Side-chain preferences of a minibinder against a cyanovirin-N domain protein

A phenylalanine in a loop of the target, a cyanovirin-N domain-containing protein from Cyanophyceae, stood out beside a strand of mostly small residues. This surface was the site for a 74-residue minibinder. All structures and binding effects described here were computed, not measured.

Target sequence: MSKLLKVAIPALSLISITTIPQSALAAVSCETNTANNHSNNSLASCVLSFDANIGLGNNYFACQQKNSISFDEKGQFESCTLGKDLQLRNGNKVTNCLAKGTVNVSISTNGIQTVNCSIIAAN

Starting binder sequence: KKKLKAPTFALMGNSSSTAKEVKKQFEEQVKRTADELDDDDAKLVRRKGKRLMDAFLKNGGKIVKKTIEPEDDD

The two are predicted to dock like this:
């Protein structure tokens, strides 16, 4: 193996968060002409004017300005680019999501929210 | 100072008890937006921002959204 820079090696991790499927806690400012809406007039996506701190369950996602953010038609948080590292915990499982990586939340057929994000791979 | 360019604000919550947290974050966003604008546009943003927050609280902290248009946008 050639000598590697001592830099994070991105990998993906999934962690389920225990919450009731419902709207995120957010105040969002959108750049002009970047907002897209669901058919029920709720915000679907936009490019953030300012960093936004998005509450989902007991976790807050620091979403980076000038990057896209998206929500489903029920106001549930779907994705953004993280501006800060984020630690997520489910029981004994801990995932450290990297800043500048995309975080995605998917909902299973059972309504369980699963967060996908970039992590540092353990050696 | 800049002129207003129709920003969109969205407020989202799930109960009246969590709406206060969203209110605090939104008030900061309104302030940052208004601080970059000339006096007339800043007053418009603060006024429309307050109306949007009041609607959010009256609606039990459920989703509200507003694009703030300049008064002379023709």
């Amino acid at each position: 193996m050639s000598k590697l820079l001592k830099v994070a090696i991105p990998a993906l991790s999934l962690i389920s968060i225990t919450t009731i499927p419902q709207s995120a806690l957010a105040a969002v400012s959108c750049e002009t002409n970047t907002a897209n809406n669901h058919s029920n007039n709720s915000l679907a996506s936009c490019v953030l004017s300012f960093d936004a701190n998005i509450g989902l369950g007991n976790n807050y996602f620091a979403c980076q300005q000038k990057n896209s953010i998206s929500f489903d038609e029920k106001g549930q948080f779907e994705s953004c680019t993280l501006g800060k590292d984020l630690q997520l915990r489910n029981g004994n499982k801990v995932t450290n999501c990297l800043a500048k990586g995309t975080v995605n939340v998917s909902i299973s057929t059972n309504g369980i929210q699963t967060v996908n994000c970039s992590i540092i791979a353990a050696n | 100072k800049k002129k207003l360019k129709a920003p969109t604000f969205a407020l989202m919550g799930n109960s009246s008890s969590t709406a206060k947290e969203v209110k605090k974050q939104f008030e900061e966003q309104v302030k940052r937006t208004a601080d970059e604008l000339d006096d007339d546009d800043a007053k418009l943003v603060r006024r429309k921002g307050k109306r949007l927050m009041d609607a959010f609280l009256k609606n039990g902290g459920k989703i509200v959204k507003k694009t703030i248009e300049p008064e002379d946008d023709d």

The binder's first strand paired with the target's, with Thr8, Ala10 and Met12 making backbone hydrogen bonds to target Cys30, Val28 and Ala26. Its first helix lay alongside, reaching target Tyr60 and the loop residue Phe50. Each variant was made from the best design so far and compared with it.

The first variant changed proline 7 to leucine, leucine 11 to arginine and asparagine 14 to leucine. In the strand, Pro7 had grazed target Cys30 and Thr32, and Leu11 had rested on target Ala27; in the following loop, Asn14 had contacted target Gln22 and Ser23. With these edits present, the binder's predicted hold loosened greatly. No reliable complex emerged, possibly because a charge suited position 11 poorly, although no edit was isolated.

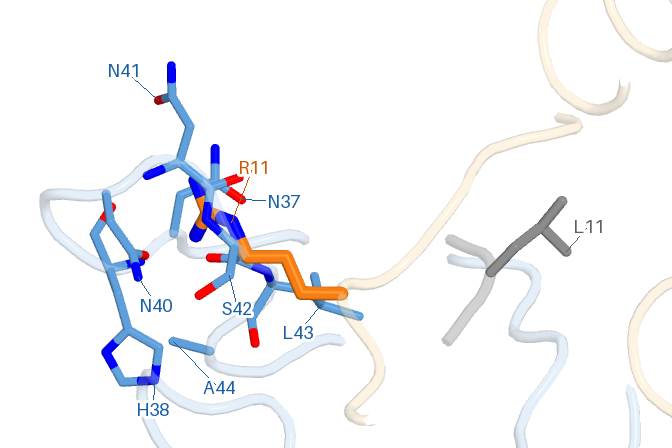
Leucine 11 to arginine, overlaid on the earlier pose near target Asn41 and Leu43, with the old side chain gray, the new orange and target residues blue. In every panel, a dashed line is a polar contact in that particular model; the text counts only contacts that most of the models share.

Methionine 12 to isoleucine came with arginine 32 to lysine. Met12 had lain against target Ala26, Val28 and Phe71, and helical Arg32 against target Phe50. Under this variant, the modelled interaction was strongly disfavoured. The binder could not be placed with confidence, leaving no contacts to explain the cost of such conservative edits.

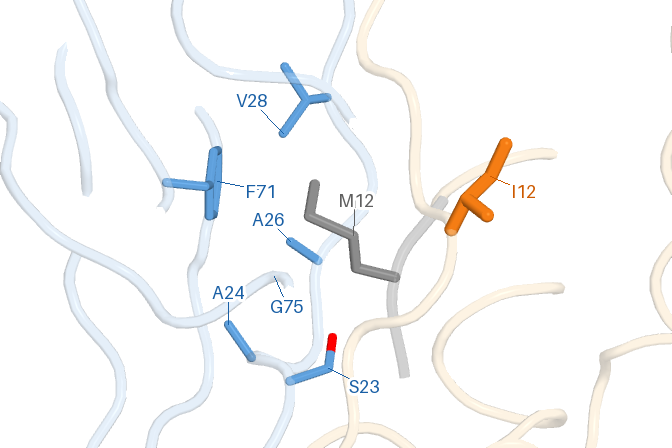
Methionine 12 to isoleucine, overlaid on the earlier pose beside target Ala26, Val28 and Phe71.

Leucine 11 to methionine altered the contact with target Ala27, while isoleucine 63 to threonine altered a loop residue skimming target Ser23, Ser42, Lys74 and Gly75. Following these edits, predicted binding was severely impaired. No dependable pose was found; either the more flexible methionine or the less hydrophobic threonine may have weakened packing.

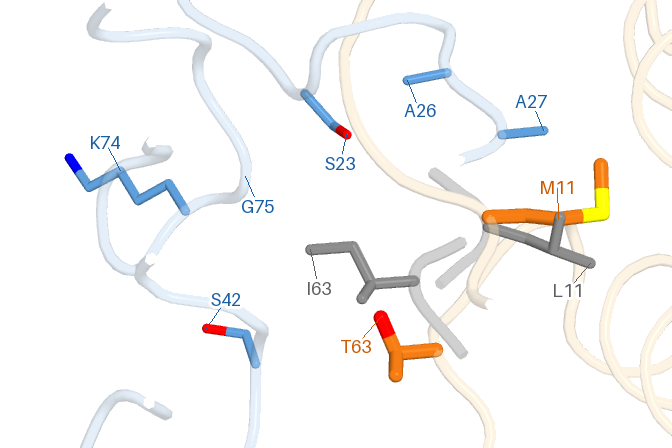
Isoleucine 63 to threonine and leucine 11 to methionine, overlaid on the earlier pose near target Ser42 and Ala27.

Threonine 8 to tryptophan was paired with asparagine 14 to tyrosine. Thr8 had fitted against target Cys30 and Ala35, and Asn14 had hydrogen-bonded to the backbone of target Ser23. Against the best design so far, predicted binding was far weaker. The complex was uncertain, perhaps because large rings obstructed strand pairing.

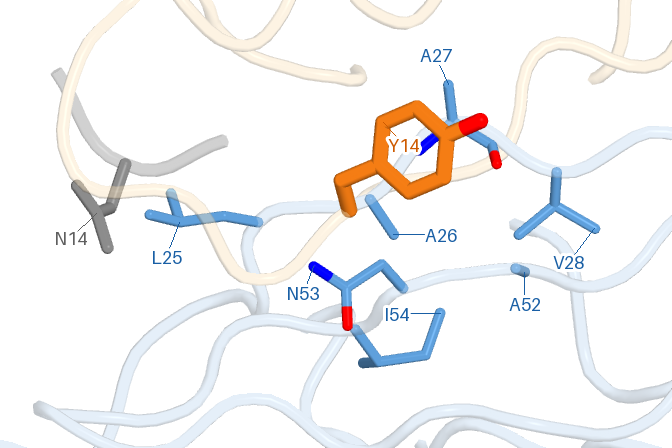
Asparagine 14 to tyrosine, overlaid on the earlier pose near target Leu25, Ala27 and Asn53.

Alanine 6 to proline accompanied glutamine 29 to arginine. Loop residue Ala6 had brushed target Thr32, whereas helical Gln29 had hydrogen-bonded to target Ala27 and Ser29 and touched Phe50. Computationally, this binder bound much less favourably. It found no convincing position; proline may have constrained the loop, or arginine may have been too long for its niche.

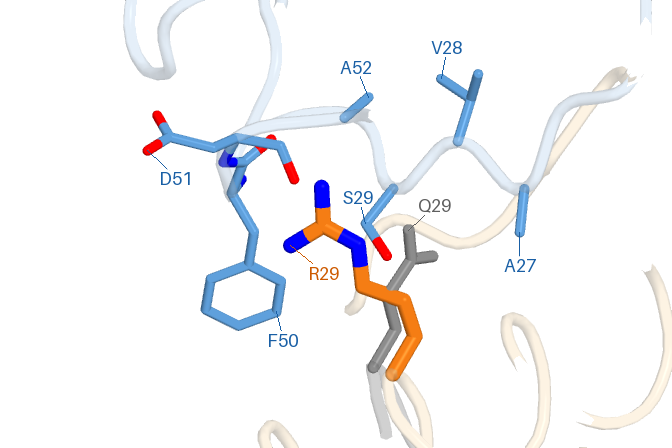
Glutamine 29 to arginine, overlaid on the earlier pose beside target Ala27, Ser29 and Phe50.

Next came threonine 33 to arginine and lysine 65 to tyrosine. Helical Thr33 had scarcely reached target Phe50, while Lys65, in the second strand, had run along target Asn41, Ser42 and Leu43, bonding to the Asn41 backbone. The prediction was a far worse binder. Without a trustworthy pose the cause remained open, and the starting design was again retained.

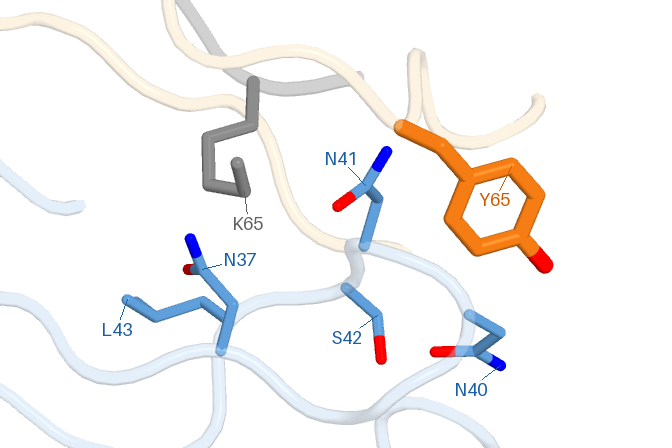
Lysine 65 to tyrosine, overlaid on the earlier pose beside target Asn41, Ser42 and Leu43.

Another variant combined proline 7 to histidine, glutamine 25 to glutamate and arginine 32 to lysine. Pro7 had grazed target Cys30 and Thr32, helical Gln25 had grazed target Ala27 and Asn53, and Arg32 had rested on target Phe50. With these edits, the predicted hold tightened, and all three were carried forward. His7 hydrogen-bonded to target Ser29, Glu25 remained peripheral, and Lys32 kept the Phe50 contact, now joined by binder Glu36. Replacing proline plausibly suited the strand, though its contribution was not separated. Lys32 had also appeared in a much poorer variant, so it was not prohibitive in itself.

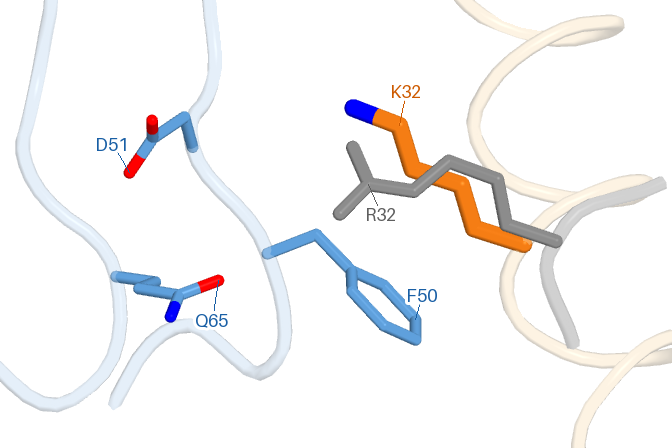
Arginine 32 to lysine, beside target Phe50 and Asp51.

In this new background, glutamate 21 to methionine and glutamate 25 to histidine replaced helical residues in light contact with the target, the former at Leu25 and Tyr60, the latter at Ala27 and Asn53. Under this variant, the modelled interaction was essentially unaffected, and neither edit was kept. Met21 settled against Tyr60 while His25 stayed marginal, suggesting little net value in the added packing.

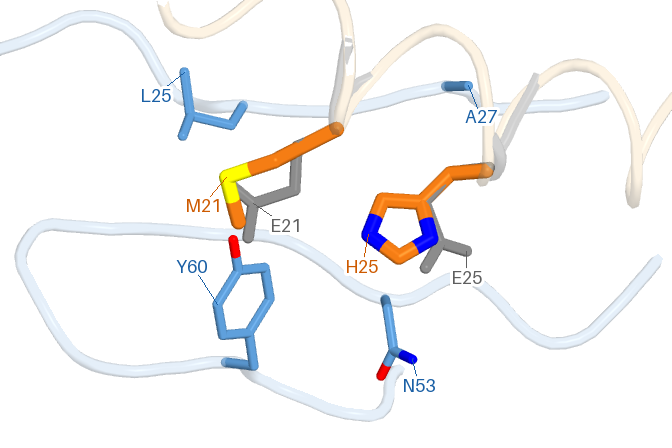
Glutamate 21 to methionine and glutamate 25 to histidine, near target Tyr60 and Asn53.

Lysine 5 to leucine, glutamate 25 to leucine, phenylalanine 26 to histidine and glutamine 29 to histidine were made together. Lys5 had touched target Thr32; the three helical residues had bordered target Ala27, with Gln29 also bonding to the backbone of target Asp51. Following these edits, the complex showed impaired predicted binding. Leu25 met target Asn53 and His29 reached target Phe50, but His26 drew away from Ala27 and binder Lys65 lost its bond to target Asn41. Losing the hydrophobic ring at 26 may have outweighed the gains.

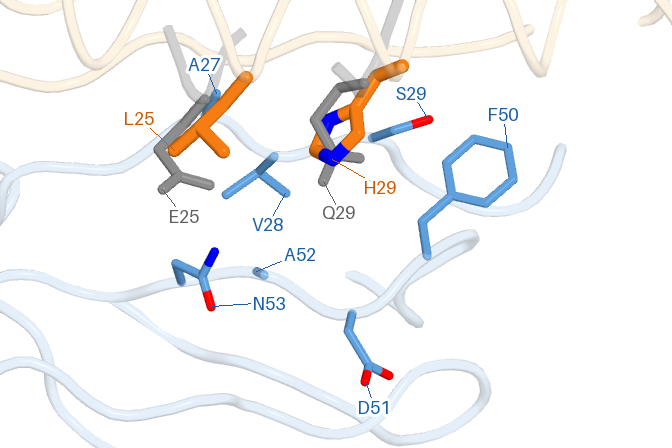
Glutamine 29 to histidine and glutamate 25 to leucine, near target Ala27, Phe50 and Asn53.

Glutamate 25 to glutamine, a reversion, was joined by threonine 33 to leucine. Glu25 had only brushed target Ala27 and Asn53, and Thr33 target Ser29 and Phe50. Against the best design so far, predicted binding was about equivalent, and the edits were set aside. Gln25 bonded to the Asn53 backbone and Leu33 leaned on Phe50, gains that did not explain the level result.

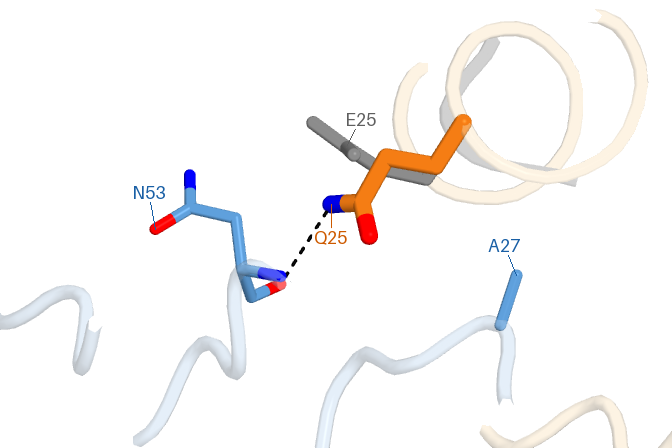
Glutamate 25 to glutamine, beside target Ala27 and Asn53.

Glutamine 29 to histidine returned with isoleucine 63 to glutamine. Gln29 had contacted target Ala27, Ser29 and Asp51, and Ile63 had rested on target Lys74 and Gly75. Computationally, this binder bound more favourably and became the best design so far. His29 lay against Ala27 and Phe50 while hydrogen-bonding to Ser29 and the Asp51 backbone; Gln63 touched target Ser42 and bonded to the backbone of target Leu43. Either may have helped by combining packing with polar contacts to the target's loops.

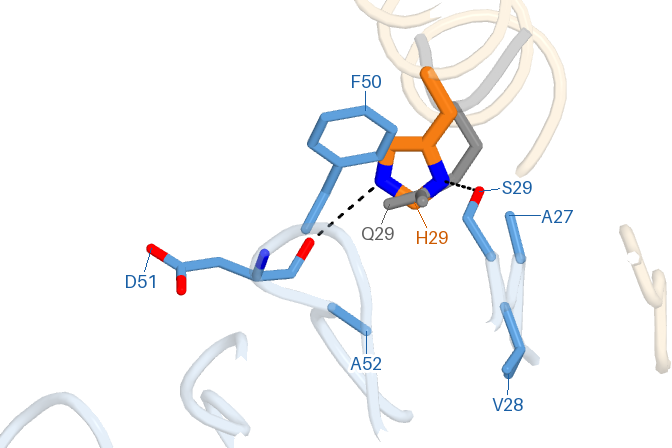
Glutamine 29 to histidine, among target Ala27, Ser29, Phe50 and Asp51.

Phenylalanine 26 to leucine and glutamine 63 to valine replaced residues contacting target Ala27 and target Ser42 and Leu43, respectively. The result was a far worse binder in the prediction. Leu26 hardly reached Ala27, Val63 lacked the bond to Leu43, and binder His29 lost its hydrogen bonds. Phe26 may have helped seat the helix, although the lost polar contact could also have mattered.

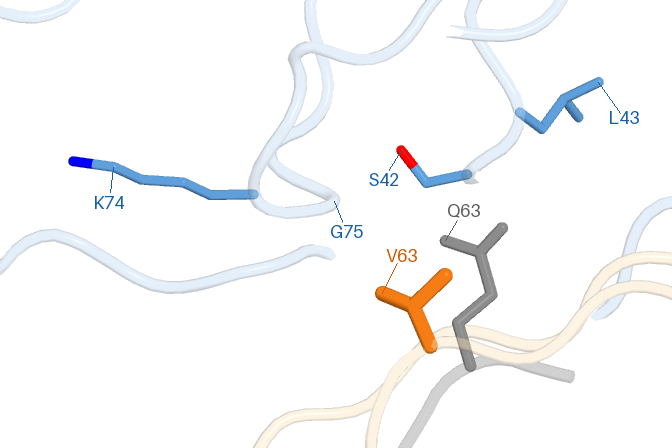
Glutamine 63 to valine, beside target Ser42 and Leu43.

Lysine 5 to leucine, histidine 7 to valine and lysine 65 to leucine followed. Lys5 had touched target Thr32, His7 had skimmed target Ser29, Cys30 and Ser49, and Lys65 had contacted target Asn41 and Leu43. With these edits present, the predicted hold loosened. Leu5 and Leu65 kept contact with Thr32 and Leu43, and Val7 only grazed Cys30. Hydrogen bonds to target Asn41 and Asp51 disappeared, a loss that nonpolar packing apparently did not repay.

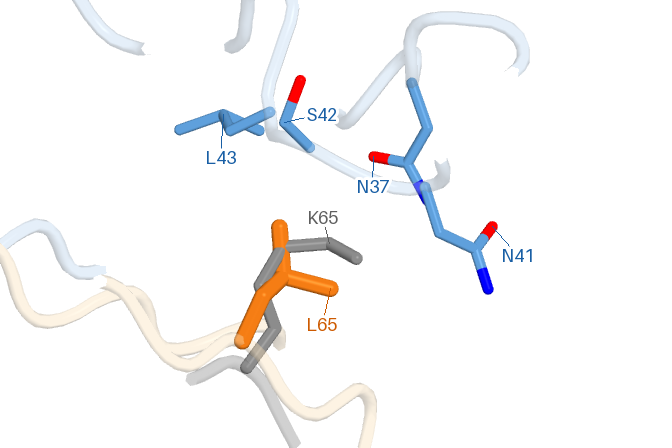
Lysine 65 to leucine, beside target Asn41 and Leu43.

Methionine 12 to isoleucine, lysine 23 to isoleucine, threonine 33 to leucine and lysine 65 to glutamine were then combined. Met12 had contacted target Ala26, Val28, Leu43 and Phe71, and helical Lys23 had no persistent partner. Thr33 had grazed target Phe50, and Lys65 had bonded to target Asn41. Under this variant, the modelled interaction was favoured, and all four edits were kept. Ile12 preserved strand pairing and contact with Ala26 and Phe71, Ile23 stayed off the interface, Leu33 met Phe50, and Gln65 hydrogen-bonded to target Asn37. Since Ile12 and Leu33 had earlier appeared in much poorer and neutral variants, respectively, the gain probably depended on the other edits or the combination.

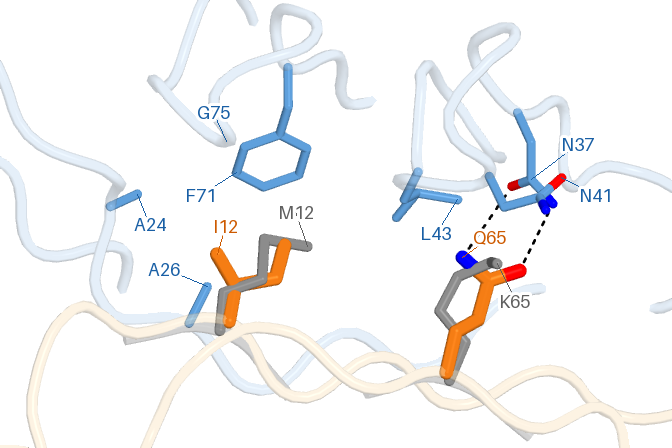
Methionine 12 to isoleucine and lysine 65 to glutamine, near target Ala26, Phe71 and Asn37.

A further variant changed leucine 11 to phenylalanine, glutamate 21 to phenylalanine, glutamate 25 to tyrosine and leucine 33 to glutamine. The leucines had rested on target Ala27 and Phe50, and the glutamates had hydrogen-bonded to target Tyr60 and Asn53. Against the best design so far, predicted binding was far weaker. Those partners remained in contact, but the Tyr60 hydrogen bond vanished, as did binder His7's bond to target Cys30. The added rings may have disturbed the seating of helix and strand.

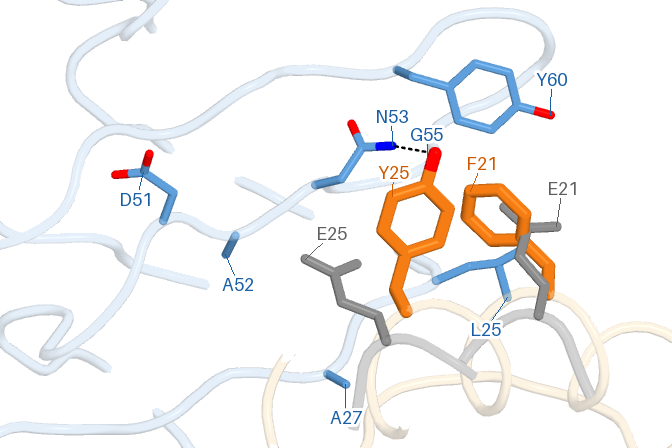
Glutamate 25 to tyrosine and glutamate 21 to phenylalanine, near target Asn53 and Tyr60.

Leucine 11 to phenylalanine was also tried with leucine 33 to arginine and glutamine 65 to phenylalanine, at positions that had contacted target Ala27, Phe50 and Asn37. Computationally, this binder bound much less favourably. No credible complex formed, perhaps through crowding at 11 or the loss of a hydrogen-bonding side chain at 65.

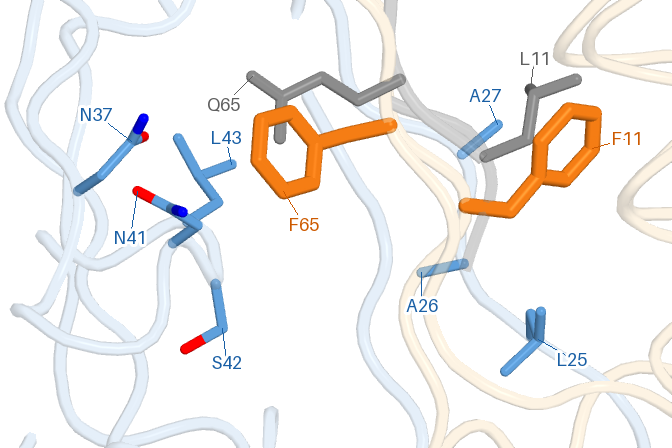
Glutamine 65 to phenylalanine and leucine 11 to phenylalanine, overlaid on the earlier pose near target Asn37 and Ala27.

The best design overall carried His7, Ile12, Ile23, Glu25, His29, Lys32, Leu33, Gln63 and Gln65. Its interface was confidently modelled, and its predicted binding was far better than that of the starting design.

Final binder sequence: KKKLKAHTFALIGNSSSTAKEVIKEFEEHVKKLADELDDDDAKLVRRKGKRLMDAFLKNGGKQVQKTIEPEDDD

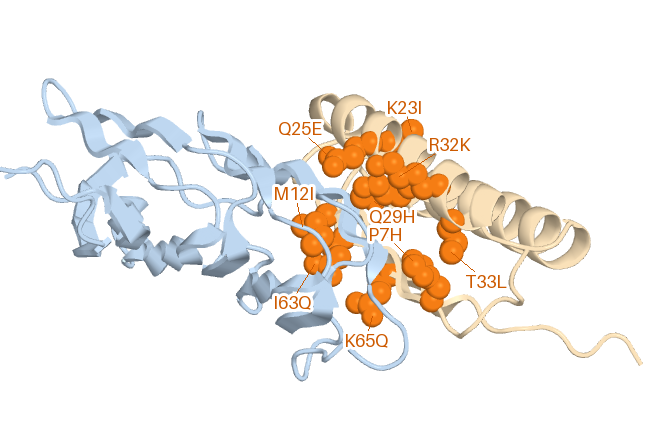
The final complex, with the target pale blue, the binder pale orange and side chains differing from the start as orange spheres.

The predictions favoured a binder whose Thr8, Ala10 and position 12 paired with the target strand, with methionine or isoleucine at 12 against target Phe71. Along the helix, they favoured His29 between target Ser29 and Asp51, the aliphatic portions of Lys32 and Leu33 on target Phe50, and glutamates at 21 and 25 facing target Tyr60 and Asn53, although some replacements there were neutral. Positions 63 and 65 fared best with side chains able to hydrogen-bond to the target loop spanning Asn37 to Leu43.

Because edits always came in groups, the warnings remained inferences. Every variant that replaced binder Leu11 or Phe26 was predicted to bind worse, as was every one that introduced phenylalanine, tyrosine or tryptophan, or placed arginine at 11, 29 or 33. The predictions thus favoured undisturbed strand pairing, flanked by moderately sized side chains and polar contacts to the surrounding loops.